The target was D,D-heptose 1,7-bisphosphate phosphatase from Chitinophagaceae.

Target sequence: MDSSWTLFIDRDGVVNEEKKDDYIHKWEEFKFYEGAKEAFEIFSKKFGVIVMITNQRGVAKGLTQIGDLNHIHKNMKEEIVAAGGRIDNIYVCTEMESENRKPNPGMGLQAIKDFPAISLAKSIMIGNTLSDMKFGRNLGVAINIFLTTTQKEIVLPDQNIDVVFSDLISVARSISS

Starting minibinder sequence: MKLPYEELPEAVKELFRDGQFVENKEALEFLREQLEKAGADYTLTPYKDSKGREWVFVLLVKR

All structures and binding effects described here were predicted by computation, and none was measured in a laboratory.

The binder swap Lys37Leu was predicted to be deleterious. Lys37, in helix 2, had rested against the target's Ser177, but with leucine the binder could not be placed reliably. A flexible side chain with a polar tip may have suited the target's C-terminal serine better than a branched hydrocarbon. The starting design remained the current lead.

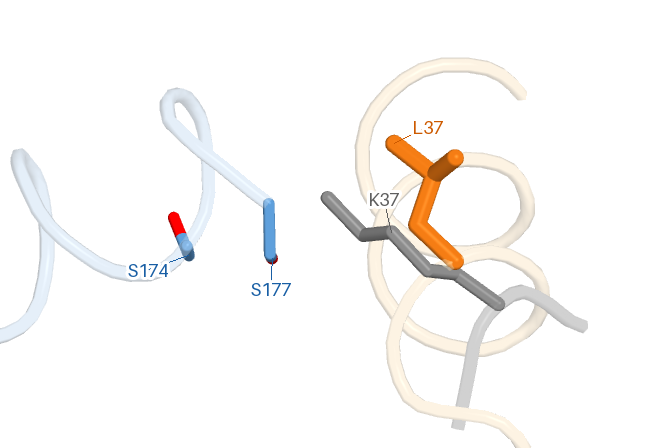
Lys37Leu near the target's Ser174 and Ser177, with the old side chain in gray, the new one in orange and target residues in blue. Each close-up shows one of several predicted models, with close polar atoms joined by dashes; the text follows the consensus of the predictions, so the two can differ.

Asp49Lys was expected to reduce affinity. Asp49, in strand 2, had only grazed the target's Pro157, yet reversing its charge left the binding mode uncertain. So slight a contact did not explain the loss.

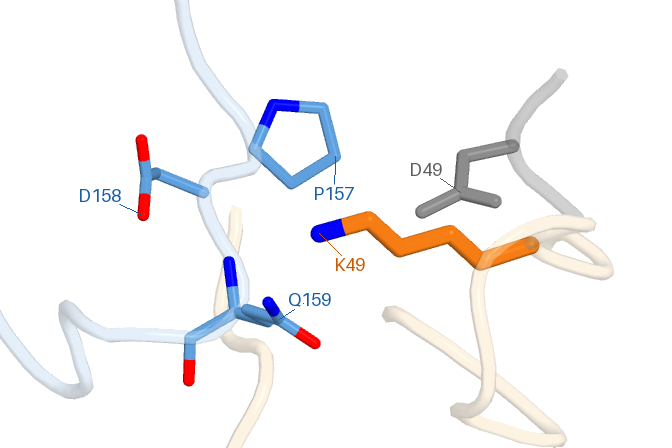
Asp49Lys, overlaid on the current lead's pose, near the target's Pro157, Asp158 and Gln159.

For Gln34Phe, the prediction was a loss of affinity. Gln34, in helix 2, had lightly touched the target's Ser174 and Ile175, and the mutant gave no dependable complex. A rigid aromatic ring may have been too bulky there.

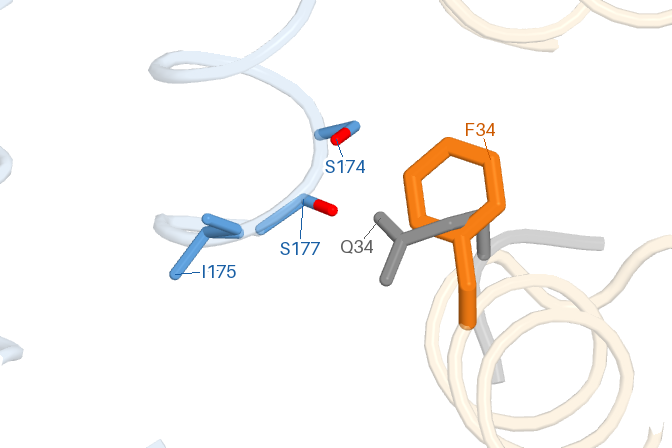
Gln34Phe beside the target's Ser174, Ile175 and Ser177.

Val22Lys was predicted to be deleterious. Val22 had made no lasting target contact, but the mutant lacked a well-defined placement. The cause may have lain within the binder, since valine favors strands and could have supported strand 1.

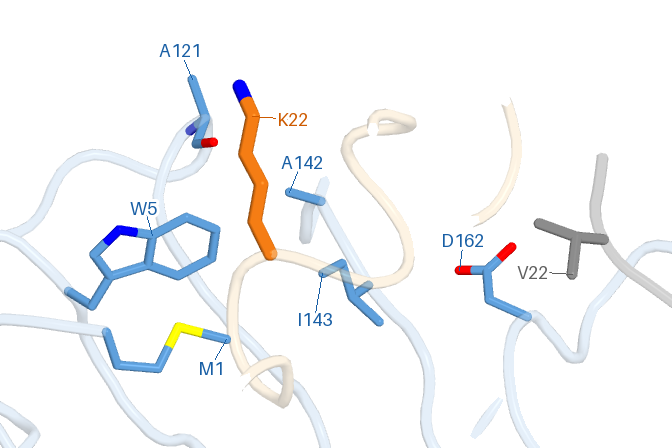
Val22Lys, superimposed on the current lead, with target residues including Ala142, Ile143 and Asp162.

Lower affinity was expected from Phe21Val. The Phe21 ring, in strand 1, had packed against the target's Leu156 and Pro157, whereas valine yielded no convincing complex. It was probably too short to cover this nonpolar stretch of loop.

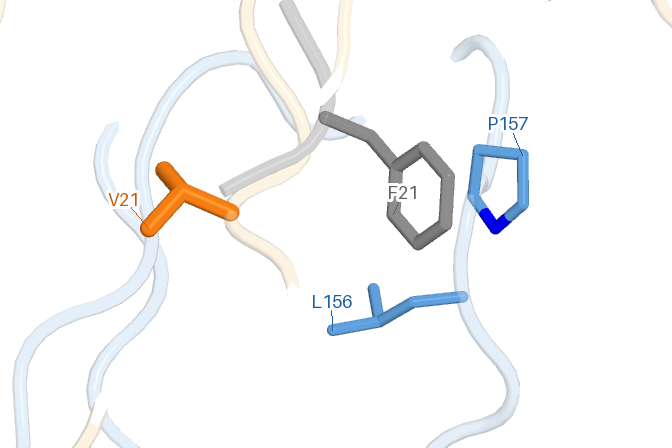
Phe21Val, overlaid on the current lead's pose, facing the target's Leu156 and Pro157.

Trp55Tyr was predicted to be neutral. Trp55, in strand 3, had lain across the target's Pro157, Asp158 and Gln159, while tyrosine kept only the Pro157 contact. Aromatic rings pack well against proline, and this may have been the contact that mattered most. The swap was not kept.

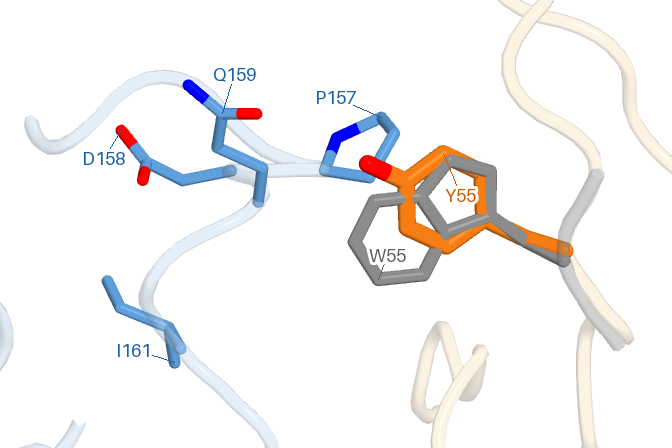
Trp55Tyr with the target's Pro157, Asp158, Gln159 and Ile161.

Trp55His was expected to reduce affinity. Tryptophan's packing on the target loop gave way to an uncertain binding mode. Given that tyrosine was tolerated, histidine's ring was perhaps too small or too polar.

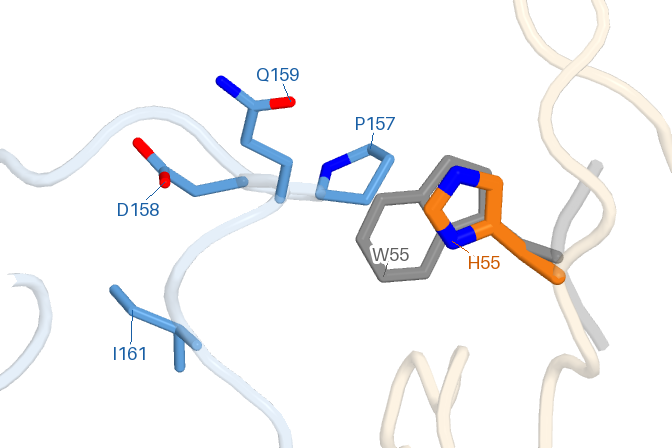
Trp55His with the target's Pro157, Asp158, Gln159 and Ile161.

Phe21Tyr left the predicted affinity about unchanged. Like phenylalanine, tyrosine packed against the target's Leu156 and Pro157, suggesting that the ring did the work and the hydroxyl added little. The current lead retained phenylalanine.

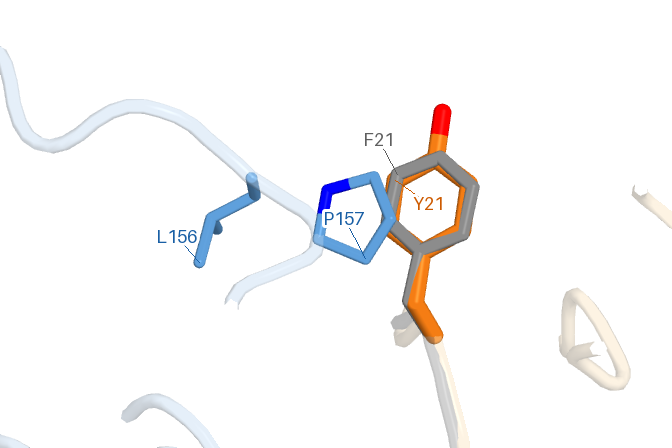
Phe21Tyr against the target's Leu156 and Pro157.

The mutant Phe21Asp + Glu23Tyr was predicted to be deleterious. It replaced the ring covering the target's Leu156 and Pro157 with a small charged group, and altered a loop residue that had just brushed the target's Gln159. No reliable complex emerged. Loss of the ring was a plausible cause, in view of Phe21Val, but the two swaps were not separated.

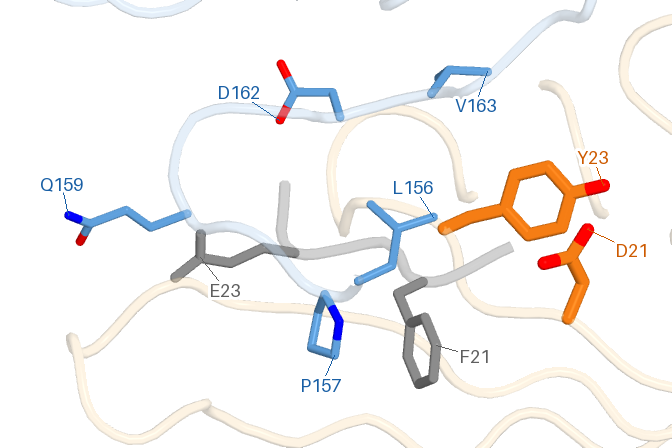
Phe21Asp + Glu23Tyr, superimposed on the current lead, with target residues including Leu156, Pro157 and Gln159.

Glu26Pro was expected to enhance affinity. Glu26 had packed against the target's Ile143, and proline settled against the neighboring Ala142 instead. Proline often fits well at the start of a helix, so it may have steadied helix 2 while offering a nonpolar surface to nonpolar partners. This mutant became the current lead.

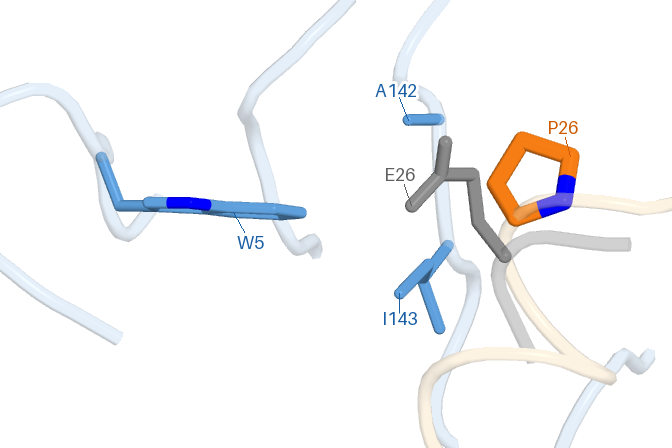
Glu26Pro near the target's Trp5, Ala142 and Ile143.

Lys37Tyr + Tyr47Phe, made with Pro26 in place, was predicted to be deleterious. Tyr37 packed against the target's Ser177, which lysine only skimmed in the current lead, and Phe47 preserved the strand 2 contact with the target's Pro157. The binder's Asn24 also gained a hydrogen bond to the backbone of the target's Ala142. These contacts did not account for the decline, and neither swap could be blamed alone.

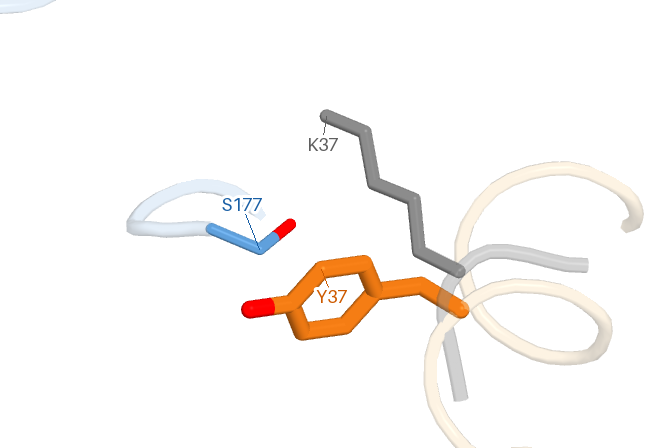
Lys37Tyr beside the target's Ser177.

A large drop in affinity was expected for Ala11Glu + Phe30Ala. Ala11, in helix 1, had sat against the target's Arg173, while Phe30, in helix 2, had occupied a hydrophobic patch formed by the target's Met1, Ile143, Val163, Phe165 and Ile175. The mutant could not be positioned with confidence. A methyl group could hardly have replaced that ring's packing, although the new glutamate may also have contributed.

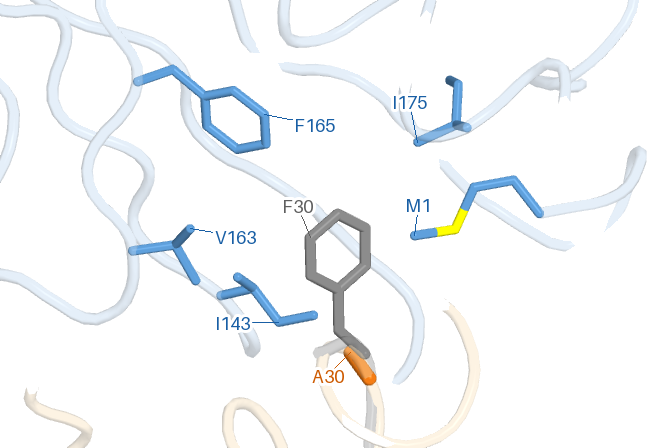
Phe30Ala, overlaid on the current lead's pose, among the target's Met1, Ile143, Val163, Phe165 and Ile175.

Leu31Tyr + Lys37Thr was predicted to be strongly deleterious. Leu31, in helix 2, had packed against Val163 on a target strand, and Lys37 had lain just within reach of the target's Ser177. The mutant's binding mode was unresolved. Tyrosine may have crowded the strand, but the other mutants lacking Lys37 had also fared poorly, so either swap could have mattered.

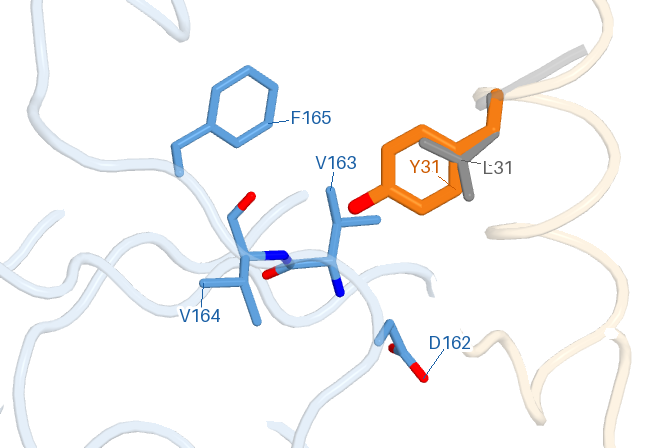
Leu31Tyr, superimposed on the current lead, along the target's Asp162 to Phe165.

Glu14Thr + Pro26Trp was expected to reduce affinity sharply. Glu14, in helix 1, had made a glancing contact with the target's Ser166, and Pro26 had fitted against the target's Ala142. No trustworthy arrangement was found for the mutant. Exchanging the compact proline for the largest side chain was a likely cause, though it was not tested alone.

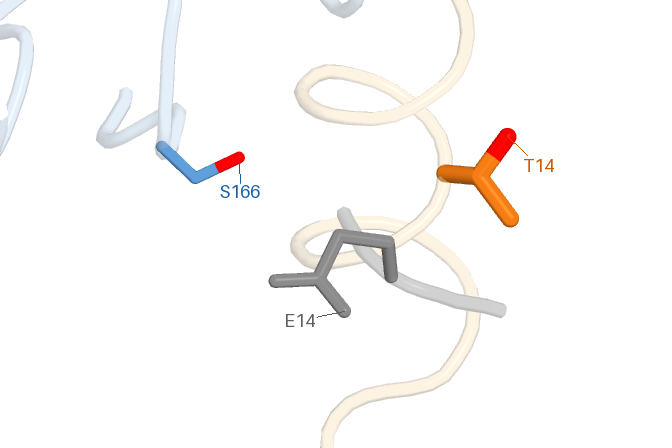
Glu14Thr, overlaid on the current lead's pose, near the target's Ser166.

Glu23Arg was predicted to be strongly beneficial. Neither glutamate nor arginine held a steady target contact from this loop position. The binder's Asn24 gained a hydrogen bond to the backbone of the target's Ala142, but that bond had also appeared with Lys37Tyr + Tyr47Phe, so the contacts explained little. One possibility was longer-range electrostatics, with a positive charge better suited to a target loop carrying Asp158 and Asp162. Arg23 joined Pro26 in the current lead.

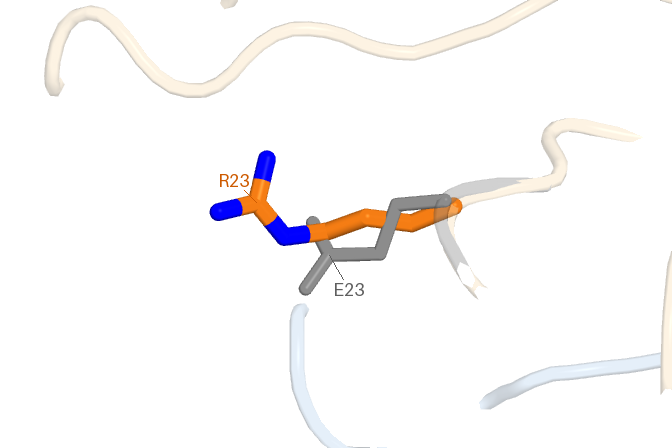
Glu23Arg, with no target residue near enough to be drawn.

Enhanced affinity was expected from Glu14Asp + Gln34Ile. In the current lead, Glu14 and Gln34 had formed hydrogen bonds to the target's Ser166 and Ser174, respectively. The shorter Asp14 made no consistent contact, while Ile34 packed against Ser174. Elsewhere, the binder's Phe30 reached the target's Ile145, and its Asn24 lost the bond to the target's Ala142. Better nonpolar packing may have outweighed the lost hydrogen bonds, although neither swap could be credited alone. Both were carried forward.

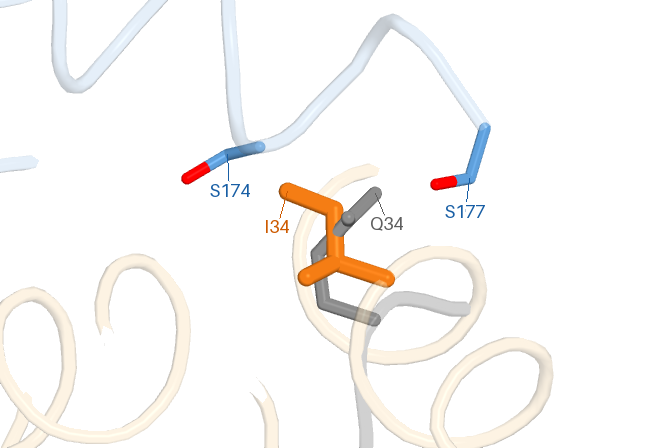
Gln34Ile beside the target's Ser174 and Ser177.

Ala11Ser was predicted to be neutral. Alanine had packed against the target's Arg173, whereas serine scarcely reached it, suggesting that close packing there was not essential. Alanine was retained.

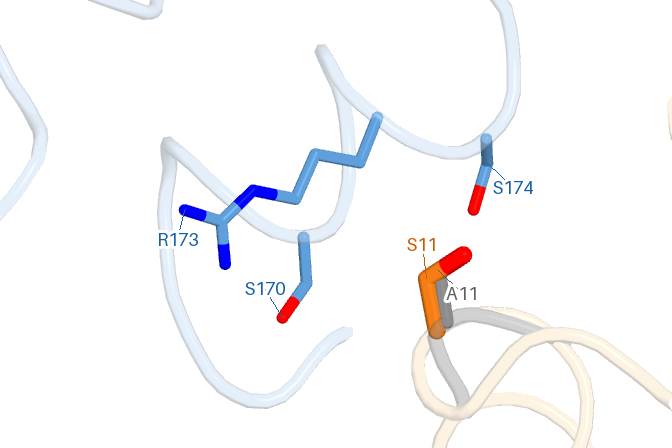
Ala11Ser near the target's Ser170, Arg173 and Ser174.

The best design overall carried Glu14Asp + Glu23Arg + Glu26Pro + Gln34Ile and was expected to have much higher affinity than the starting minibinder.

Final sequence: MKLPYEELPEAVKDLFRDGQFVRNKPALEFLREILEKAGADYTLTPYKDSKGREWVFVLLVKR

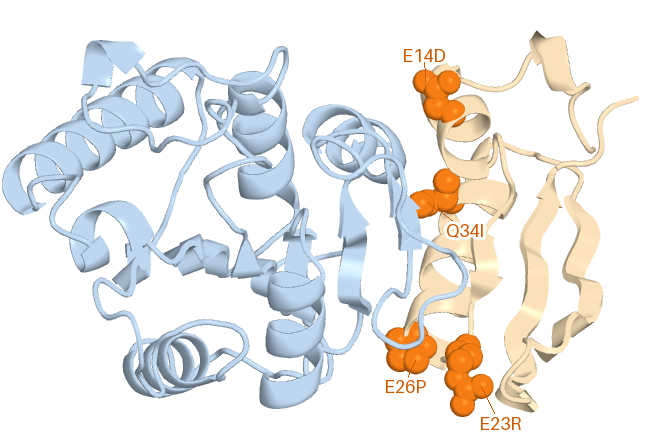
The final complex, with the target in pale blue, the binder in pale orange and side chains that differ from the start as orange spheres.

The predictions favored a binder that covered two nonpolar areas of this target. In the confidently modelled final complex, the binder's Phe30 occupied the patch around the target's Ile143, Ile145, Val163, Phe165 and Ile175, supported by the binder's Leu15 and Leu31. The binder's Phe21, Tyr47 and Trp55 gathered around the target's Pro157, where large aromatic rings were preferred: tyrosine was tolerated at positions 21 and 55, but valine at 21 and histidine at 55 were not. Hydrogen bonds joined the binder's Gln20 to the backbone of the target's Val164 and its Asn24 to the target's Asp162, though neither position was varied.

Around these anchors, the predictions favored proline at binder position 26, arginine at 23, and isoleucine at 34 together with aspartate at 14. They argued against phenylalanine at 34, lysine at 22 or 49, and the replacements tried for Lys37, which in the final complex formed a hydrogen bond to the backbone of the target's Ser177. On the less certain evidence of paired swaps, they also disfavored shrinking Phe30 or placing bulky aromatic side chains at 26 and 31.